Mutations in a nanobody modelled against a phage SprT-like protein

The target is the SprT-like protein of an uncultured Caudovirales phage, possibly a single domain of it.

Target sequence: MEVPTQASPPRDRQRQSSPFMKIPTQFQLAGSTWTVTQIQDYNLLGSCNRDTRQILLKKNVMQEVKEQTFYHELVHAIYYMLGRDEHDEKEVDVIATFLHHFLQTAKY

Starting nanobody, numbered sequentially like the target: QVQLVESGGGLVQVGGSLRLSCVVSGSTFSGYLIGWYRQAPGKRREMVADIISEEHINYAGSVKGRFTISRDNAKKTSYLQMNNVKPEDTGVYYCRLEPYRDYWGQGTQVTVSS

Structure prediction before any mutation:
């Protein structure tokens, strides 16, 4: 399954909407606290650790990549909280991409 | 072909100290999280401490202030300094390196005697 082509194809003024989506430093899922830490010399784009409830992100990447990675790891965290220990990476990536795109484009 | 070899376990008296080592081969080491876990008889394996750098270290509440985790990237080694040990620290100690989350070596036995 291919990830939908880009939340961010180069488009005139629309390419500049929402470059400042915040990545949290912590959040709650079902009453459990998860932490998010950006790491300077990390060898992965990101990771999700079920045992410690931590998401690690590589600090020095483009913001769009960091955001997509965060949502990818958030989907893993949600699956862990649902009691699922095996995750299909393609499914995770697709859900994360749609979630990220929804959040970038939603109007209030 | 990653290998994680834990060592340094043994018998230690309550209140004593012990230093465990985890040597990694067959993988890069720098820039990956390495963690220590332990398993007592009849209990689940639990996280003890993990480290990616001196600025990013986590401890389980039960060992904070007594144990110190460190790493030497040149030697591809992590150390767990166990001070003021208690009977509840008895168990088999394992290390684990990202991204090899499902790999568990033989571990090293720590036994705290009164």
């Amino acid at each position: 399954m291919e990830v939908p082509t880009q939340a961010s194809p180069p488009r005139d003024r629309q390419r500049q909407s929402s470059p400042f989506m915040k990545i949290p430093t912590q959040f709650q899922l079902a009453g459990s606290t998860w932490t998010v830490t950006q790491i300077q010399d990390y060898n992965l784009l990101g990771s999700c650790n079920r045992d410690t409830r931590q998401i690690l992100l590589k600090k020095n990447v483009m913001q769009e990549v960091k955001e997509q990675t965060f949502y990818h790891e958030l989907v893993h965290a949600i699956y862990y909280m649902l009691g699922r220990d095996e995750h299909d990476e393609k499914e995770v990536d697709v859900i994360a991409t749609f979630l990220h795109h929804f959040l970038q484009t939603a109007k209030y | 072909q990653v290998q994680l070899v834990e060592s340094g376990g043994g018998l230690v008296q309550v209140g004593g100290s012990l230093r465990l080592s985890c040597v990694v081969s067959g993988s890069t080491f720098s820039g990956y999280l390495i963690g220590w876990y332990r398993q007592a008889p009849g209990k689940r394996r639990e996280m003890v401490a993990d480290i990616i750098s001196e600025e990013h270290i986590n401890y389980a509440g039960s060992v904070k202030g007594r144990f110190t985790i460190s790493r030497d990237n040149a030697k591809k080694t992590s150390y767990l300094q166990m001070n003021n040990v208690k009977p509840e620290d008895t168990g088999v100690y394992y290390c684990r390196l990202e991204p090899y989350r499902d790999y568990w070596g033989q571990g090293t036995q720590v036994t705290v005697s009164s």

All structures and binding changes described here are computational predictions, and none has been confirmed by measurement.

Round 1. G31Y and I52Y are applied to the starting design, the first incumbent. Binder Gly31 (CDR1) forms a backbone-to-backbone hydrogen bond with target Asn43, and binder Ile52 (CDR2) rests against target Ile39 and Tyr42. The predicted direction of binding is sharply downward, and the pair is discarded. The variant has no reliable placement on the target. Either tyrosine may be too bulky for its site, but their effects cannot be separated.

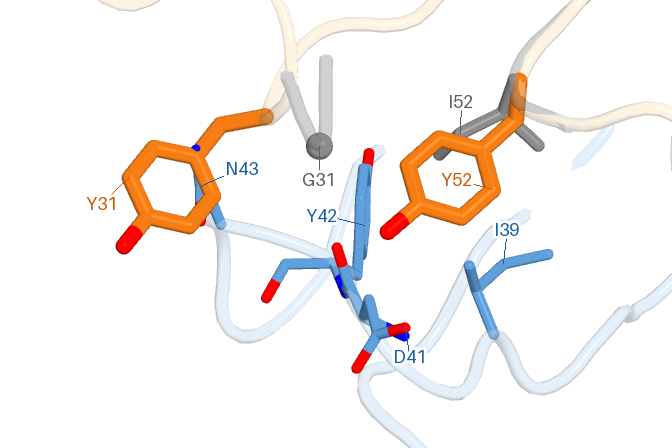
G31Y and I52Y laid onto the incumbent's pose near target Ile39, Tyr42 and Asn43, with old side chains gray, new ones orange and target residues blue. Throughout, dashed lines are the polar contacts of just the one model drawn; the discussion ignores those that don't recur across predictions.

Round 2. Y32F and E98K are combined. Binder Tyr32 (CDR1) lies against target Asn43 and Leu44, while binder Glu98 (CDR3) hydrogen-bonds to target Tyr42 and Ser47 and contacts Tyr42 and Leu44. The model suggests that the pair severely hinders recognition, so the incumbent stays. The modelled complex is uncertain. Lysine cannot accept hydrogen bonds from the target's hydroxyls as a carboxylate can, although the loss of the Tyr32 hydroxyl may also contribute.

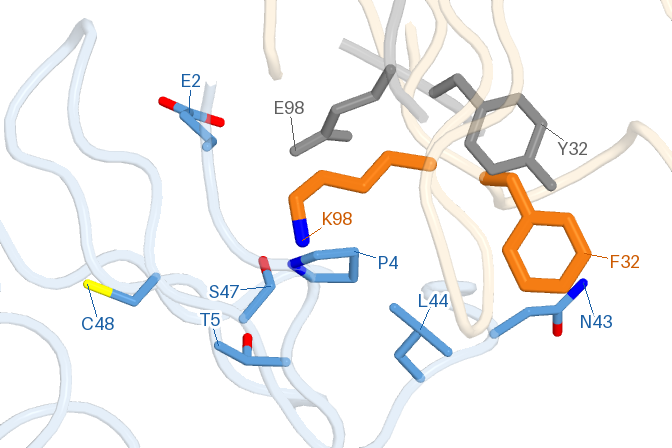
E98K and Y32F, with target residues including Asn43, Leu44, Ser47 and Cys48.

Round 3. N58Q lengthens a CDR2 side chain that hydrogen-bonds to target Gln54, and E98D shortens the one bonded to target Tyr42 and Ser47. Following these mutations, the target is expected to be bound less well than by the incumbent, which is retained. Binder Gln58 keeps the bond to Gln54. Asp98 still bonds to Tyr42 but loses the Ser47 bond and the packing on Tyr42 and Leu44. Shorter reach may be costly in this setting, but neither mutation is isolated.

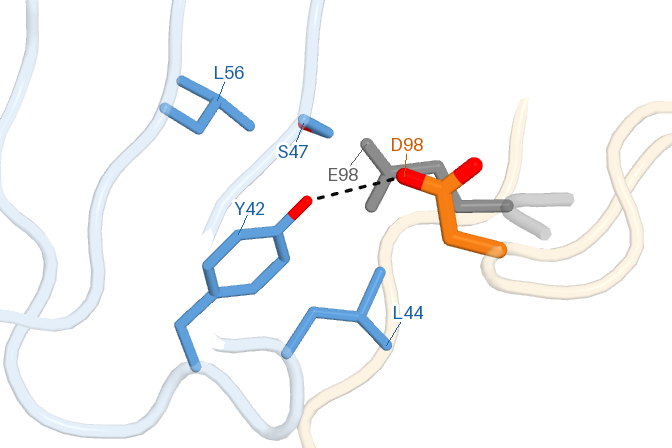
E98D beside target Tyr42, Leu44, Ser47 and Leu56.

Round 4. G31K replaces the glycine whose backbone pairs with target Asn43, and R96N replaces a CDR3 arginine that forms a salt bridge with target Asp51. The double mutation is predicted to be strongly affinity-reducing and is dropped. No dependable binding geometry emerges. Neutral asparagine cannot maintain the salt bridge, and lysine may disturb the close backbone approach at position 31, so either could be responsible.

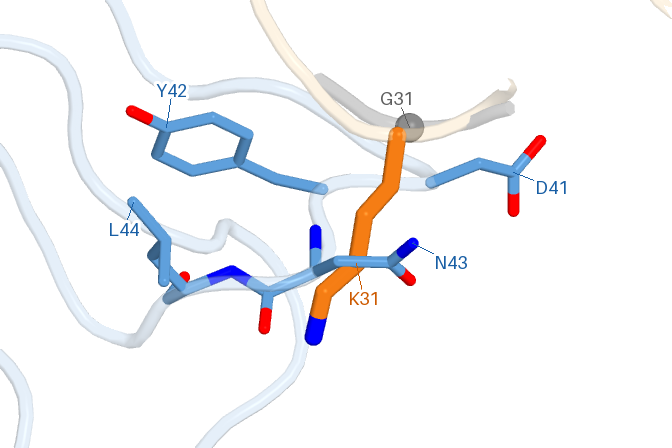
G31K laid onto the incumbent's pose near target Asp41, Tyr42, Asn43 and Leu44.

Round 5. T28D alters a CDR1 threonine that only grazes target Asn43, and E98G removes the side chain that engages target Tyr42, Leu44 and Ser47. If both were made, binding would probably be badly compromised, and neither is kept. The model cannot settle on a complex. Glu98 has much more contact to lose than Thr28, which makes E98G the likelier cause.

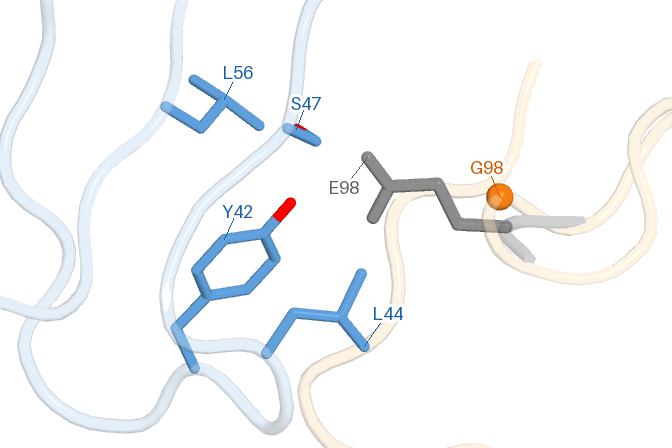
E98G laid onto the incumbent's pose beside target Tyr42, Leu44, Ser47 and Leu56.

Round 6. E98G is made alone, again removing the group bonded to target Tyr42 and Ser47. The computed trend in binding is steeply downward, and the incumbent stands. The variant again lacks a trustworthy pose, so E98G is sufficient for a loss like that of round 5. Glycine offers no carboxylate and may also loosen CDR3.

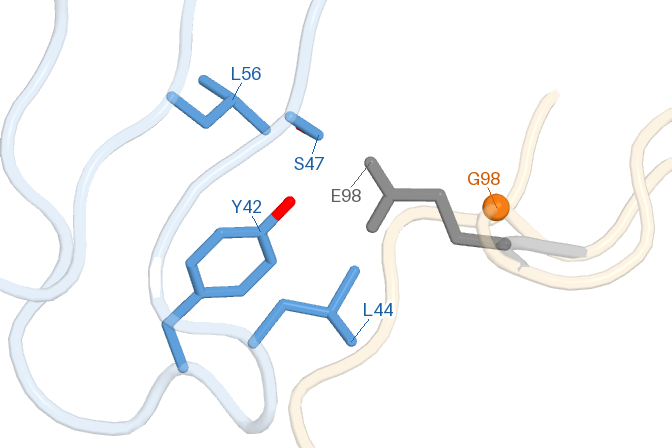
The single mutation E98G on the incumbent's pose, with target Tyr42, Leu44, Ser47 and Leu56.

Round 7. I52W changes the binder's aliphatic contact with target Ile39 and Tyr42 to a large aromatic one. The model suggests that recognition is greatly impaired, and Ile52 is retained. No convincing complex forms. Together with round 1, this implies that the space beside Ile39 and Tyr42 accommodates a compact hydrophobic group better than a ring.

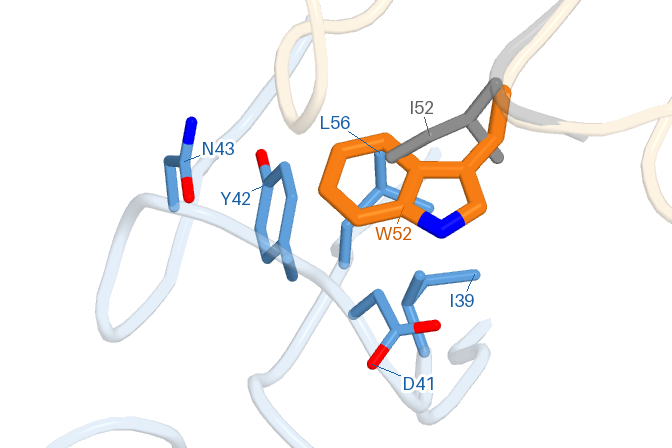
I52W laid onto the incumbent's pose near target Ile39, Asp41, Tyr42, Asn43 and Leu56.

Round 8. Y32L replaces the binder ring lying on target Asn43 and Leu44, and N58T replaces the amide bonded to target Gln54. Following these mutations, the target is predicted to be bound far more weakly, and the variant is set aside. Its position on the target is unresolved. Leucine may cover the Asn43–Leu44 loop less well than a flat ring does, but a contribution from Thr58 cannot be excluded.

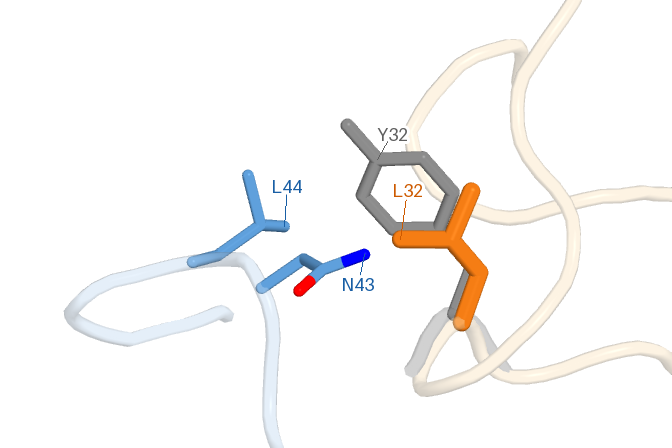
Y32L laid onto the incumbent's pose next to target Asn43 and Leu44.

Round 9. E98W substitutes tryptophan for the binder glutamate that meets target Tyr42, Leu44 and Ser47. In the model this is a heavily affinity-reducing change, and it is not adopted. The binder cannot be placed with confidence. The indole probably crowds the site, and it lacks the acceptor oxygens that suit the target's hydroxyls.

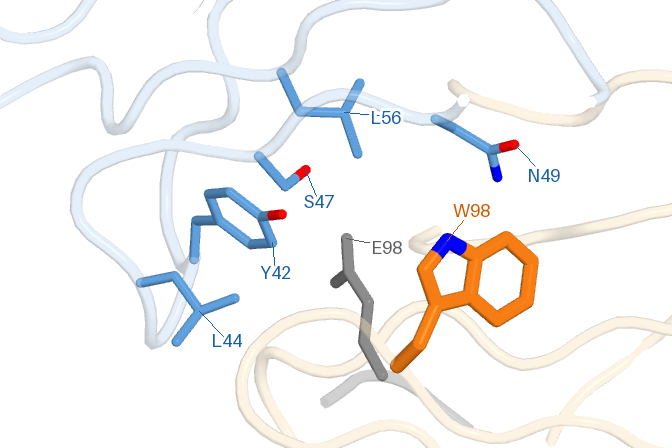
E98W laid onto the incumbent's pose among target Tyr42, Leu44, Ser47, Asn49 and Leu56.

Round 10. I52V and H56Y both fall in CDR2. Binder Ile52 contacts target Ile39 and Tyr42, and His56 lies on target Thr37 and Ile39. If the two were made, binding would probably be improved, and this variant becomes the incumbent. Val52 preserves the isoleucine's contacts, while Tyr56 keeps those of histidine and extends to target Gln54 and Leu56. Binder Glu55 now packs against target Ile39 and Gln40 and bonds to the Gln40 backbone, although Asn58 loses its bond to Gln54. Broader coverage of the target's strands plausibly explains the gain, which belongs to the pair.

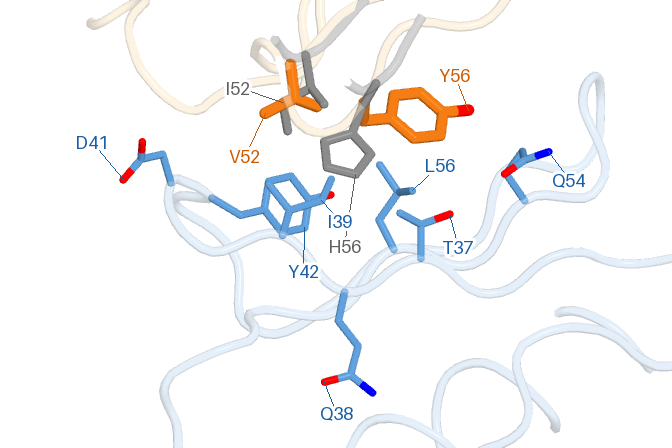
H56Y and I52V with target Thr37, Ile39, Tyr42, Gln54 and Leu56.

Round 11. E98I is introduced into the new incumbent, where binder Glu98 still bonds to target Tyr42 and Ser47 and contacts Leu44. Predicted binding moves sharply downward, so the mutation is rejected. Ile98 makes only glancing contact with those residues. Binder Pro99 gains packing on target Leu44, and Arg101 bonds to the backbone of target Cys48, but these do not compensate. A nonpolar, branched side chain seems poorly suited to this partly polar site.

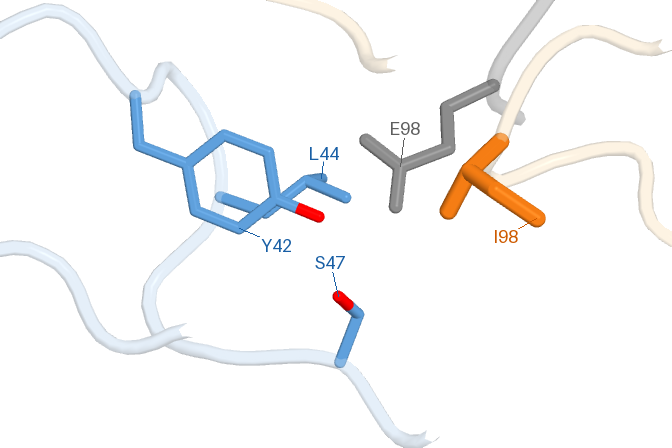
E98I beside target Tyr42, Leu44 and Ser47.

Round 12. L33F and E55M are combined. Binder Leu33 (CDR1) now only brushes target Asn49 and Leu56. Binder Glu55 lies against target Ile39 and Gln40 and bonds to the backbone of Gln40 and Asp41, close to the like charge of Asp41. The model suggests that recognition suffers greatly, and the incumbent is unchanged. No reliable pose is found. Methionine would relieve the repulsion but forfeit the carboxylate's hydrogen bonding, and phenylalanine may cause crowding of its own.

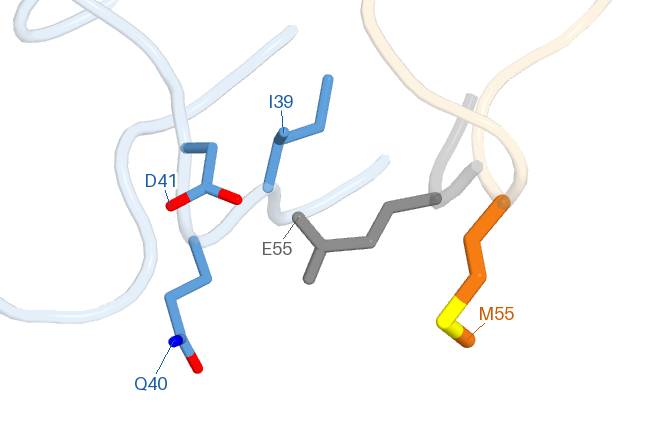
E55M laid onto the incumbent's pose near target Ile39, Gln40 and Asp41.

Round 13. G31R is made alone, at the binder glycine paired with the backbone of target Asn43. Following this mutation, the target is expected to be bound much less well, and Gly31 stays. The complex is poorly defined, even though target Asp41 offers an opposite charge nearby. A large side chain may obstruct the backbone pairing or disfavor a loop conformation open to glycine, which would also fit rounds 1 and 4.

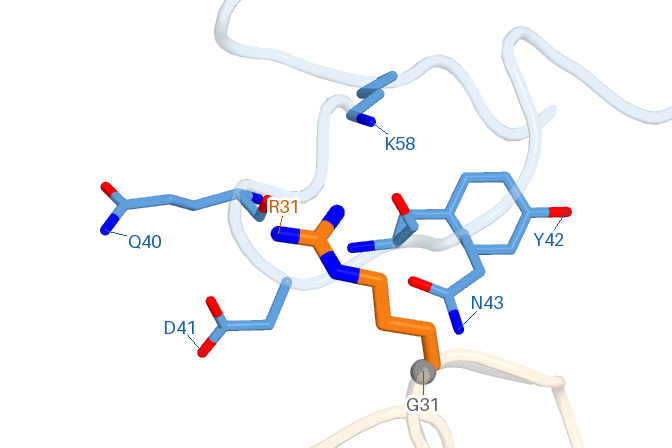
G31R laid onto the incumbent's pose near target Gln40, Asp41, Tyr42, Asn43 and Lys58.

Round 14. S30G and G31Q change adjacent CDR1 residues, both linked to target Asn43 through backbone hydrogen bonding. The pair is computed to be affinity-reducing and is not carried forward. Gly30 loses its bond and scarcely reaches Asn43. Gln31 keeps the backbone pairing, adds a bond to the target Gln40 backbone and packs against Asp41 and Tyr42. Binder Glu55 also gains a salt bridge with target Lys59 and escapes the charge of Asp41. These contacts do not readily explain the decline, though the lost bond or a less favorable loop conformation might.

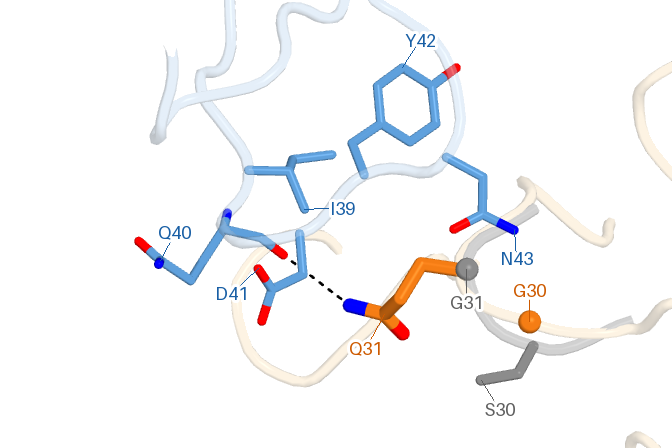
G31Q and S30G with target Ile39, Gln40, Asp41, Tyr42 and Asn43.

Round 15. N58L replaces a binder asparagine that, since round 10, makes only marginal contact with target Thr52 and Gln54. If it were made, binding would probably be strengthened, and it joins the incumbent. Leu58 packs against both residues, while binder Tyr56 gives up its packing on Gln54. With the asparagine's hydrogen bond already gone, leucine presumably sacrifices little and better covers the nonpolar parts of these side chains.

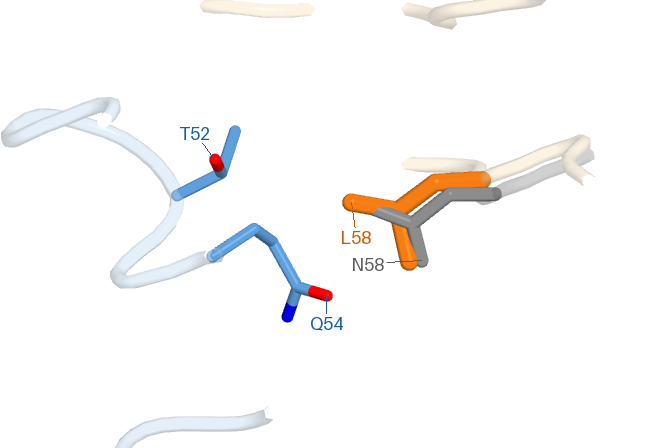
N58L beside target Thr52 and Gln54.

Round 16. E98D and P99R change neighbors in CDR3. Binder Glu98 bonds to target Tyr42 and Ser47 and contacts Leu44, whereas Pro99 has no persistent contact with the target. The predicted direction of binding is upward, and both mutations are kept. Asp98 only skims Leu44 and Ser47, and Arg99 makes no lasting contact. Instead, binder Tyr100 packs on target Leu44, and framework Tyr37 bonds to target Asn49 and rests against Asp51. Replacing proline may let the loop settle differently, but neither mutation can be credited alone. The contrast with round 3 suggests that the effect of Asp98 depends on the surrounding sequence.

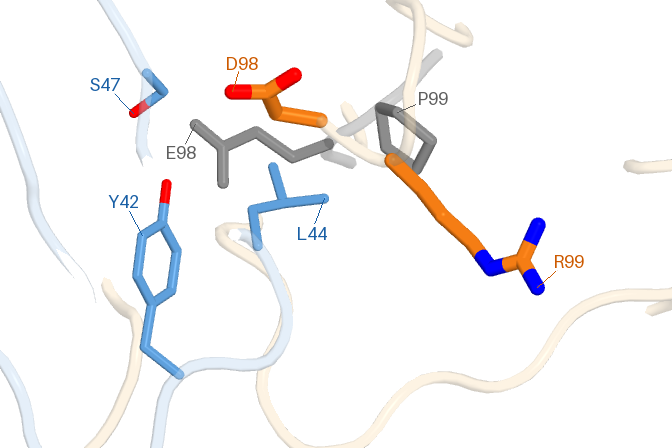
E98D and P99R with target Tyr42, Leu44 and Ser47.

The best design overall carries I52V, H56Y, N58L, E98D and P99R. It has a confidently modelled interface and is predicted to bind far better than the starting nanobody.

Final sequence: QVQLVESGGGLVQVGGSLRLSCVVSGSTFSGYLIGWYRQAPGKRREMVADIVSEEYILYAGSVKGRFTISRDNAKKTSYLQMNNVKPEDTGVYYCRLDRYRDYWGQGTQVTVSS

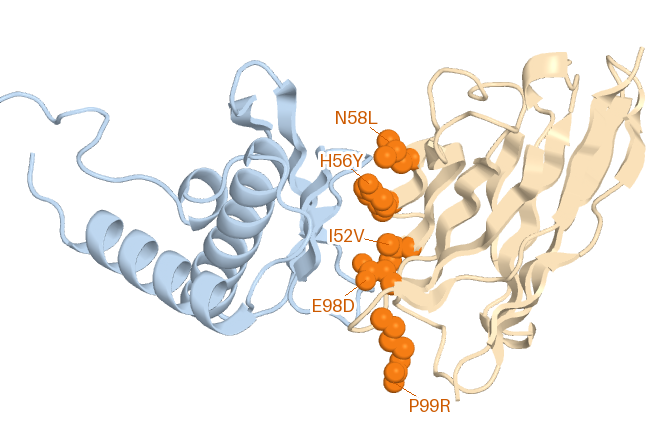
The final complex, with the target pale blue, the binder pale orange and side chains that differ from the start as orange spheres.

Against this target, the predictions favor nonpolar and aromatic coverage of the strands, combined with hydrogen bonds to the adjoining loop. In CDR2 they favor a compact aliphatic residue at binder position 52 against target Ile39 and Tyr42, and tyrosine at 56 across Thr37, Ile39 and Leu56, where it also bonds to Gln54 in the final model. Leucine at 58 suits target Thr52 and Gln54, and glutamate at 55 engages the Gln40–Asp41 backbone.

Binder Ser30 and Gly31 are best left to bond with target Asn43, with Tyr32 and Tyr100 covering Leu44. Framework Tyr37 and Met47 complete the interface at target Asn49, Asp51 and Thr52. Position 98 fares best with an acidic residue: either glutamate, which bonds directly to the target, or aspartate alongside Arg99, which hardly contacts it. The predictions disfavor large side chains at 31, aromatic rings at 52, and glycine or bulky hydrophobic residues at 98.